Designing a Nanobody Against a Bacterial DRTGG Domain Protein

The target is a bacterial DRTGG domain protein, with the sequence: MKVSEICSLIEGVVVIGESRLDDEVEYAFASDLMSDVLTVKIQNFILLTGLCNIQSVRTAEMSDVPYMIVCRNKQVTPDMLEIAEESNIVIICTQYSLFRCAGLLYSNGLKPVY

The starting nanobody, numbered sequentially along its chain, is: EVQLVESGGGLVQPGGSLRLSCAASGYTVDDANNGWYRQAPGKGREFVAAITADGGTFYADSVKGRFTISRDNSKNTVYLQMNSLRAEDTAVYYCAAVIYGKYIRLYWGQGTQVTVSS

Backbone model:
Amino acid sequence: MKVSEICSLIEGVVVIGESRLDDEVEYAFASDLMSDVLTVKIQNFILLTGLCNIQSVRTAEMSDVPYMIVCRNKQVTPDMLEIAEESNIVIICTQYSLFRCAGLLYSNGLKPVY
Amino acid sequence: EVQLVESGGGLVQPGGSLRLSCAASGYTVDDANNGWYRQAPGKGREFVAAITADGGTFYADSVKGRFTISRDNSKNTVYLQMNSLRAEDTAVYYCAAVIYGKYIRLYWGQGTQVTVSS
């Protein structure tokens, strides 16, 4: 599924990383626990989280996760944007809850990491 | 106060063209990421096109080669040129702005209707 299609499915807005909108993503991982994200062995999945702070973007950077969905209209800060820009990470914001986003992506063919 | 006002929608035949305008106030369009989204009846809002502050342009696959996003900084206006229109392009089209500051702020216009019918 293309990142642009994922964005539309969750009624999201692209905050940064528009150059990745044509990328294909096969897996998704939903968690507010960043220590779990660090344990994921595959690198090419879309991260869904309600945790919107510098640590969540740093975790995505450290795990080589190039796609983030930030749920519940959480506000992205300039510090998060700097990291995302440097590491070419797309950030999409949505008003939908983590569960609704996960349900929509799973029902439309994204695979779980485990 | 940020405002986005769309115009240029209307009724057009398949294969026709329209140009949408998004007149912006409260920020300068070259200091923000601007985009177009659309919502068909009974469907969710979907991404159409974006223009970044540095002038990069990006499109959904369904509109590539047919739609062009642009801006005129002197008029503080973002445009969507829509060519080779199809029935599936029928939707309300929304202008969006992603404005950088202490926090990232997202703004939406009220929408303009585009109807493609024979």

All structures and effects on binding described here are computed predictions, not measurements.

1. The Ala50Gly/Thr52Met mutant is predicted to engage the target less well than the starting design. The swaps remove a methyl group and replace a short polar side chain with a long hydrophobic one, both in CDR2. Neither design has a reliable placement on the target, so contacts cannot explain the difference. Both swaps are dropped.

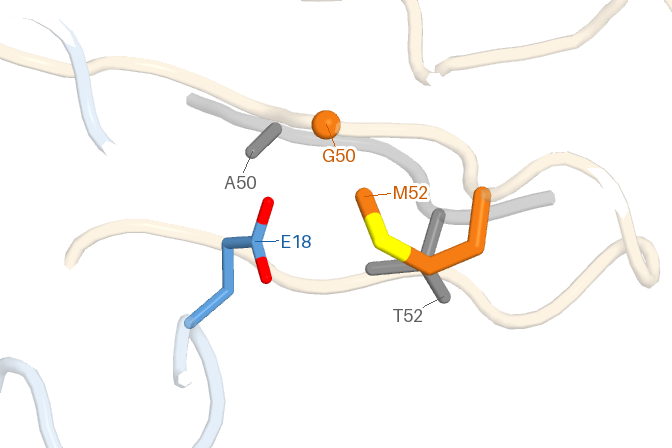
Ala50Gly/Thr52Met is shown with target Glu18, with old side chains in gray, new ones in orange and target residues in blue. In every panel, a dashed line is a polar contact in that particular model; the discussion ignores those that don't recur across predictions.

2. The Tyr103Thr mutant is predicted to perform far better than the starting design. The nanobody now takes a definite position, with this CDR3 residue just grazing the target's Gln75. So faint a contact can hardly account for the gain; removing the bulky ring may instead let CDR3 settle against the target. This becomes the best design so far.

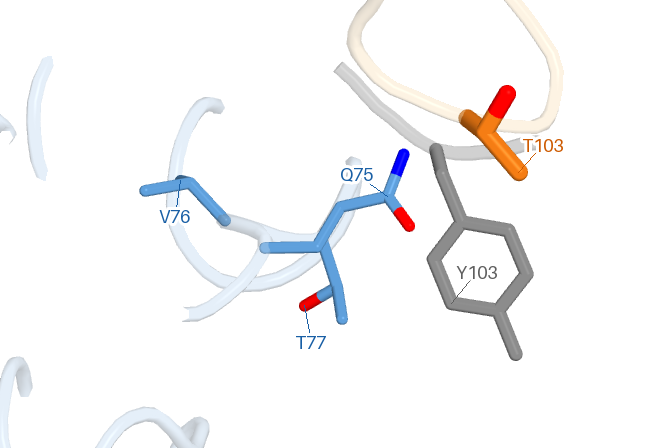
Tyr103Thr is shown with target Gln75, Val76 and Thr77.

3. Phe58Tyr/Ile104Val seems, in the prediction, to help binding. In CDR2, Tyr58 lies against the target's Glu18 and Ser19 as phenylalanine did, adding a hydroxyl that may suit these polar neighbors. In CDR3, the smaller Val104 keeps isoleucine's hydrophobic contacts with target Val76 and Leu81, but loses the contact with Thr77 and a backbone hydrogen bond to Gln75. The credit cannot be divided, and both swaps are kept.

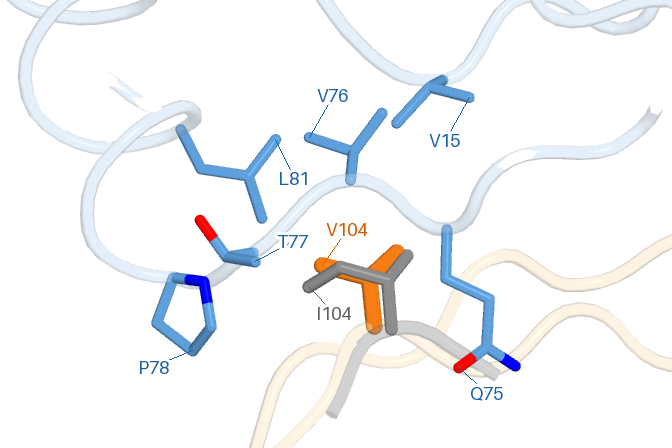
Ile104Val is shown with target Val15, Gln75, Val76, Thr77, Pro78 and Leu81.

4. For Asn33Gln/Tyr58Phe, the expected effect on affinity is strongly detrimental. In CDR1, the longer Gln33 retains asparagine's hydrogen bond to target Glu18, rests against that residue and also bonds to the backbone of Val14. Phe58 still meets target Glu18 and Ser19. The contacts offer no clear cause, and either the longer amide or the missing hydroxyl could be responsible. Asn33 and Tyr58 stay.

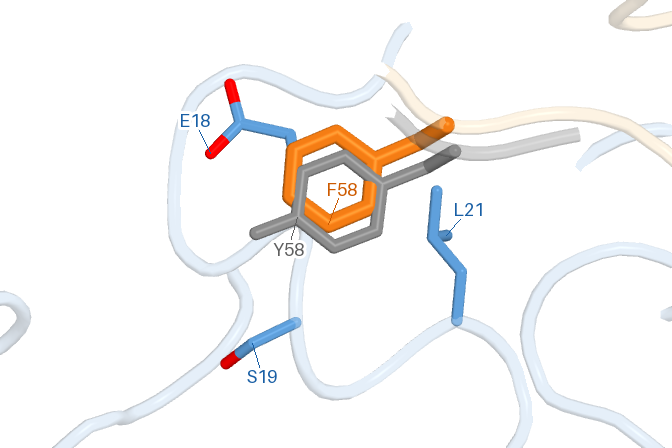
Tyr58Phe is shown with target Glu18, Ser19 and Leu21.

5. Engagement of the target by the Tyr58His mutant is predicted to fall sharply. Histidine keeps the contacts with target Glu18 and Ser19 and adds a hydrogen bond to the Glu18 backbone. Elsewhere, however, the nanobody's framework residue Arg45 loses its hydrogen bond to the backbone of target Glu11. The smaller ring may seat the whole nanobody differently, at a cost the new bond does not repay. The swap is discarded.

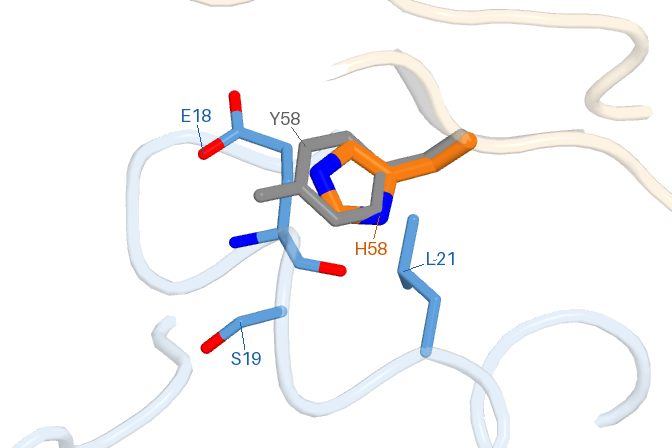
Tyr58His is shown with target Glu18, Ser19 and Leu21.

6. The Tyr59Leu/Gly101Pro mutant is computed to perform worse than the best design so far. Leu59 in CDR2 only brushes target Asp22, as tyrosine did, while Pro101 in CDR3 loses glycine's slight contact with target Pro78. The nanobody's Tyr100 no longer bonds to the backbone of target Val15, and its Asp61 approaches the like-charged target Glu5. Proline may distort the loop, although its effect is not isolated. Neither swap is kept.

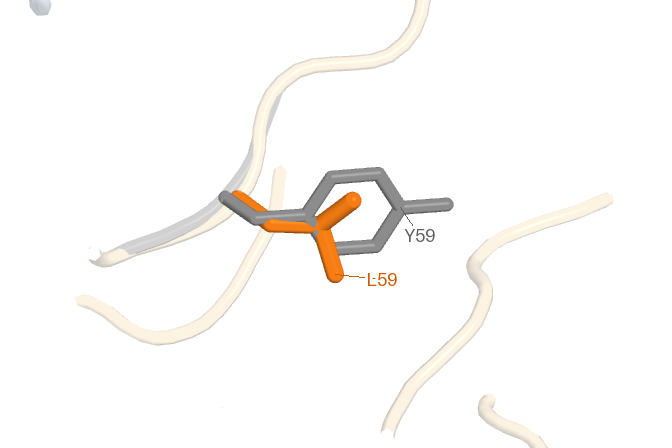
Tyr59Leu is shown, with no target residue close enough to be drawn.

7. Thr103Ser/Val104Leu appears to hurt predicted binding. Ser103, like threonine, stays at the fringe of the interface, skimming target Gln75 and Pro78. Leu104 keeps the contacts with target Val76 and Leu81, reaches Val15 and forms a backbone hydrogen bond to Gln75. These gains do not explain the decline. Both swaps remove branching next to the backbone, which might loosen CDR3, and both are dropped.

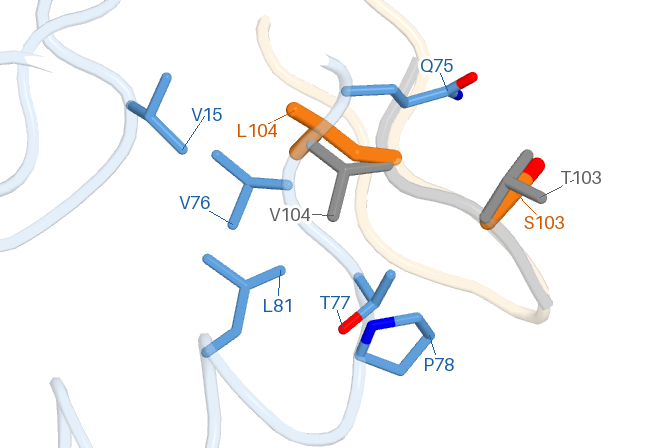
Thr103Ser/Val104Leu is shown with target Val15, Gln75, Val76, Thr77, Pro78 and Leu81.

8. The predicted effect of Asn34His on affinity is beneficial. Neither side chain at this CDR1 position makes a persistent contact with the target, so the gain has no direct explanation. Histidine may support the nanobody's own loops, including the neighboring Asn33. His34 joins the best design so far.

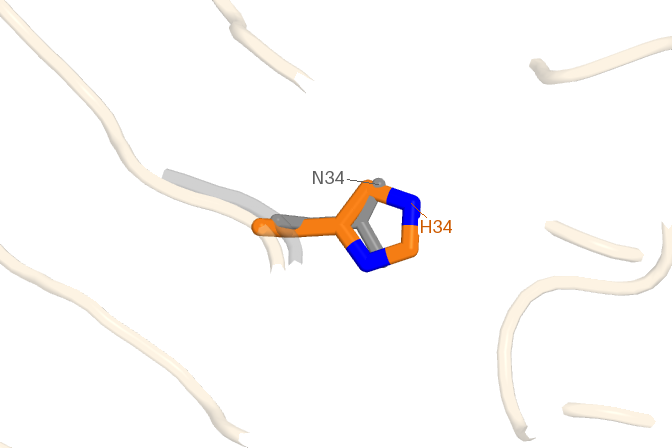
Asn34His is shown, with no target residue near enough to appear.

9. Engagement by the Tyr100Met mutant is predicted to remain about the same. Methionine preserves this CDR3 residue's hydrophobic contact with target Leu81 but gives up tyrosine's hydrogen bond to the backbone of Val15. That bond therefore seems to contribute little. With nothing gained, Tyr100 stays.

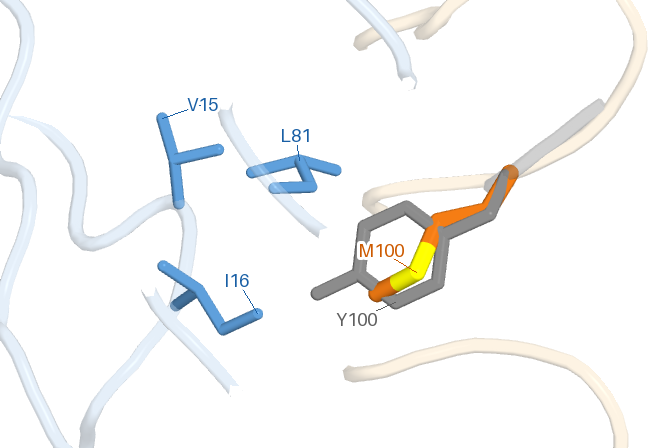
Tyr100Met is shown with target Val15, Ile16 and Leu81.

10. The Thr103Ile mutant is expected to perform worse than the best design so far. Both side chains only graze target Gln75 and Pro78, and the change shows up next door. In the design carrying His34, the nanobody's Val104 has a backbone hydrogen bond to target Gln75 and touches Thr77 and Pro78; with Ile103, all of these are lost. Isoleucine is branched like threonine, so its larger size or missing hydroxyl is the likelier cause. Thr103 is retained.

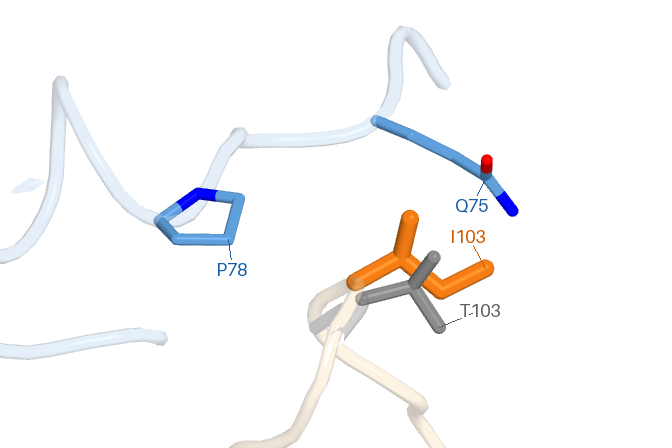
Thr103Ile is shown with target Gln75 and Pro78.

11. Thr103Tyr, which restores the starting residue, seems to hurt binding in the model. Tyrosine keeps only a faint contact with target Pro78, and the nanobody's Val104 again loses touch with target Thr77 and Pro78. Since tyrosine also has a hydroxyl, bulk is the feature it shares with isoleucine, and it may keep this stretch of CDR3 from lying close. The swap is dropped.

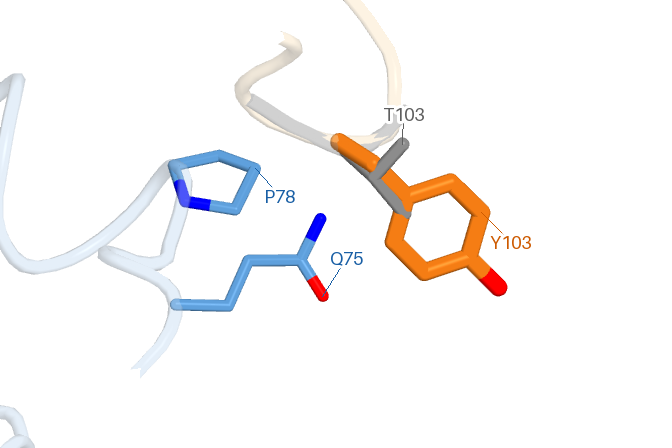
Thr103Tyr is shown with target Gln75 and Pro78.

12. For Tyr58Met, the computed effect on affinity is strongly detrimental. Methionine keeps the contact with target Ser19 but leaves Glu18 for Leu21 and Asp22. A flexible chain appears to be a poor substitute for a broad ring here. Losing Glu18 cannot be the whole story at this position, since histidine kept it and also fared badly. Tyr58 stays.

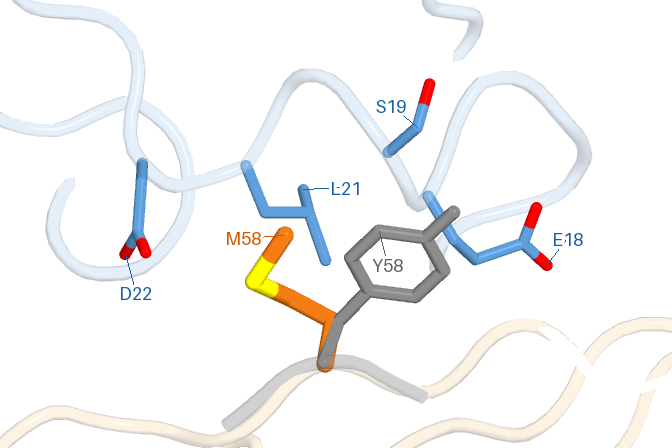
Tyr58Met is shown with target Glu18, Ser19, Leu21 and Asp22.

13. Engagement by the Lys102Glu/Leu106Pro mutant is predicted to strengthen. Both swaps lie in CDR3 and preserve the old contacts: Glu102 brushes target Pro78 despite the reversed charge, and Pro106 rests against Val13 in a target strand. The nanobody's Val104 loses its bond to target Gln75 and its contact with Thr77, but gains a backbone-to-backbone hydrogen bond with Val76. Proline may stiffen the loop in this arrangement, though the charge change could matter too. The pair is carried forward.

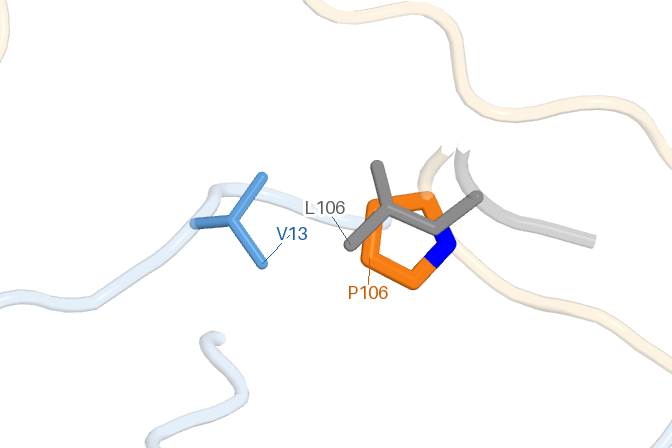
Leu106Pro is shown with target Val13.

14. The Tyr100Arg mutant is predicted to perform on par with the best design so far. Arginine gives up the hydrogen bond to target Val15 and the contact with Leu81, forming a salt bridge with Glu85 instead. Either the exchange is even or neither set of contacts matters much. Tyr100 is retained.

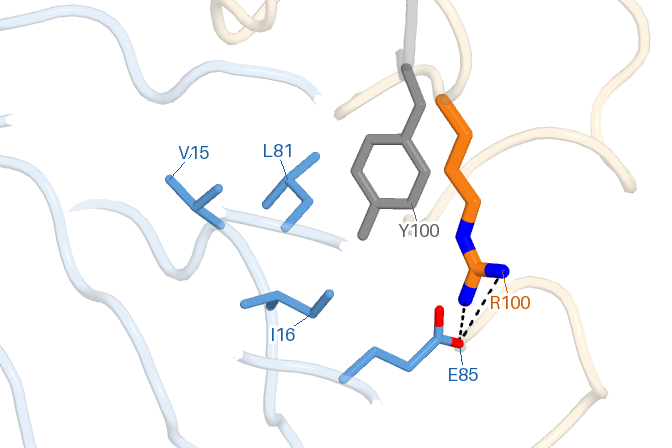
Tyr100Arg is shown with target Val15, Ile16, Leu81 and Glu85.

15. Glu102Ala/Val104Asp seems to harm modeled binding. Ala102 loses the slight contact with target Pro78. Asp104 keeps the backbone bond with target Val76, but lies against Gln75 instead of the hydrophobic Val76 and Leu81. The nanobody's Tyr100 also loses its contacts with target Val15 and Leu81. Placing a charge beside a hydrophobic patch is the plausible cause, although the swaps are not separated. Both are discarded.

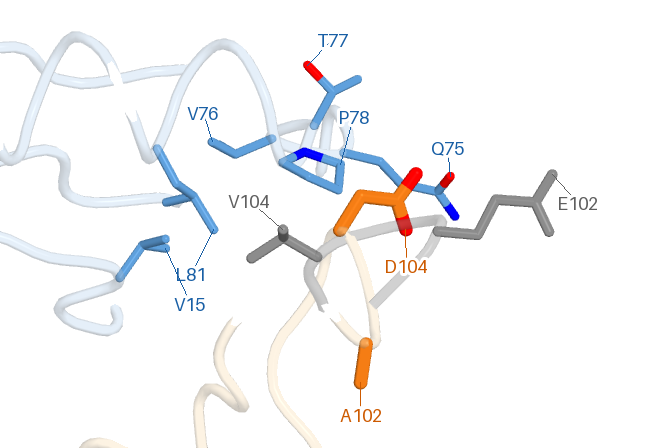
Glu102Ala/Val104Asp is shown with target Val15, Gln75, Val76, Thr77, Pro78 and Leu81.

16. Tyr100Ala is expected to have essentially no effect on affinity. Alanine loses tyrosine's contacts with target Val15 and Leu81 and makes no lasting ones of its own. Together with the methionine and arginine mutants, this suggests that the side chain contributes little, however well placed it looks. The best design so far is unchanged.

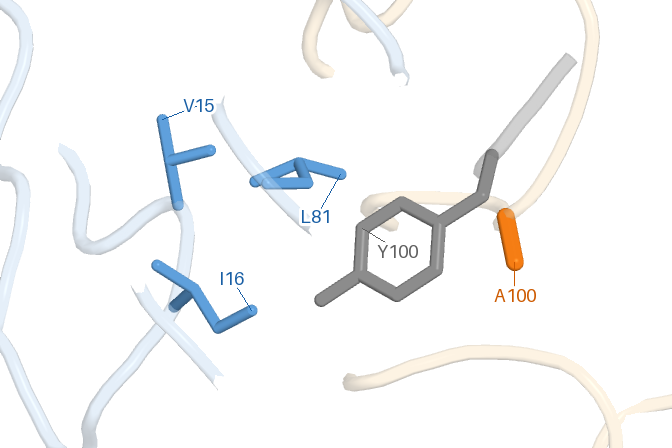
Tyr100Ala is shown with target Val15, Ile16 and Leu81.

17. Engagement by the Tyr58Trp mutant is predicted to hold roughly steady. Tryptophan covers target Glu18 and Ser19 and extends to Leu21, while the nanobody's Tyr100 loses its apparently dispensable bond to target Val15. Like tyrosine, tryptophan offers a large aromatic surface with a polar group, which may be why it is tolerated where histidine and methionine are not. Tyr58 stays.

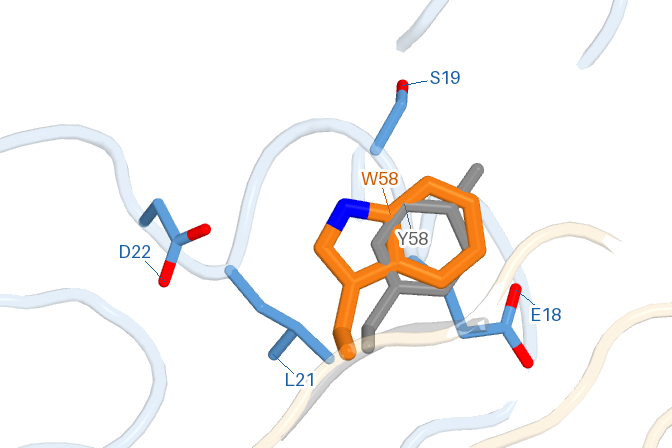
Tyr58Trp is shown with target Glu18, Ser19, Leu21 and Asp22.

The best design overall is mutant 13, which carries Asn34His/Phe58Tyr/Lys102Glu/Tyr103Thr/Ile104Val/Leu106Pro. It is predicted to bind far better than the starting design, with a confidently modeled interface. Its sequence is: EVQLVESGGGLVQPGGSLRLSCAASGYTVDDANHGWYRQAPGKGREFVAAITADGGTYYADSVKGRFTISRDNSKNTVYLQMNSLRAEDTAVYYCAAVIYGETVRPYWGQGTQVTVSS

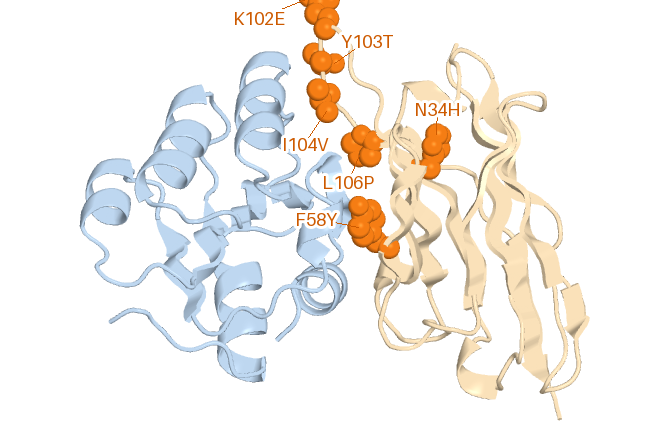
The final complex shows the target in pale blue and the nanobody in pale orange, with side chains that differ from the start as orange spheres.

The predictions favor a binder that covers the target's strand around Val13 and Val15 with hydrophobic side chains, here Tyr37, Val98, Pro106 and Trp108. The nanobody's Tyr37 and Arg45 hydrogen-bond to the backbone of target Val14 and Glu11, respectively, and its Phe47 meets target Ser4 and Leu21. Its Asp61 and Lys64 form salt bridges with target Lys2 and Asp22, respectively, though each also lies near a like charge. Of these nanobody positions, only 106 is varied, so the others' importance is inferred from the structure alone.

At target Glu18 and Ser19, the predictions favor a large aromatic residue, tyrosine or tryptophan, at nanobody position 58, with Asn33 bonding to Glu18. Histidine and methionine at 58 are to be avoided. At target Val76 and Leu81, they favor a compact hydrophobic valine at nanobody position 104, beside a small threonine at 103. Bulk at 103 is disfavored, as are leucine and aspartate at 104, though those two appear only in paired swaps. His34 and the Glu102/Pro106 pair are worth keeping, apparently for indirect reasons, while position 100 accepts very different side chains with little change in predicted binding.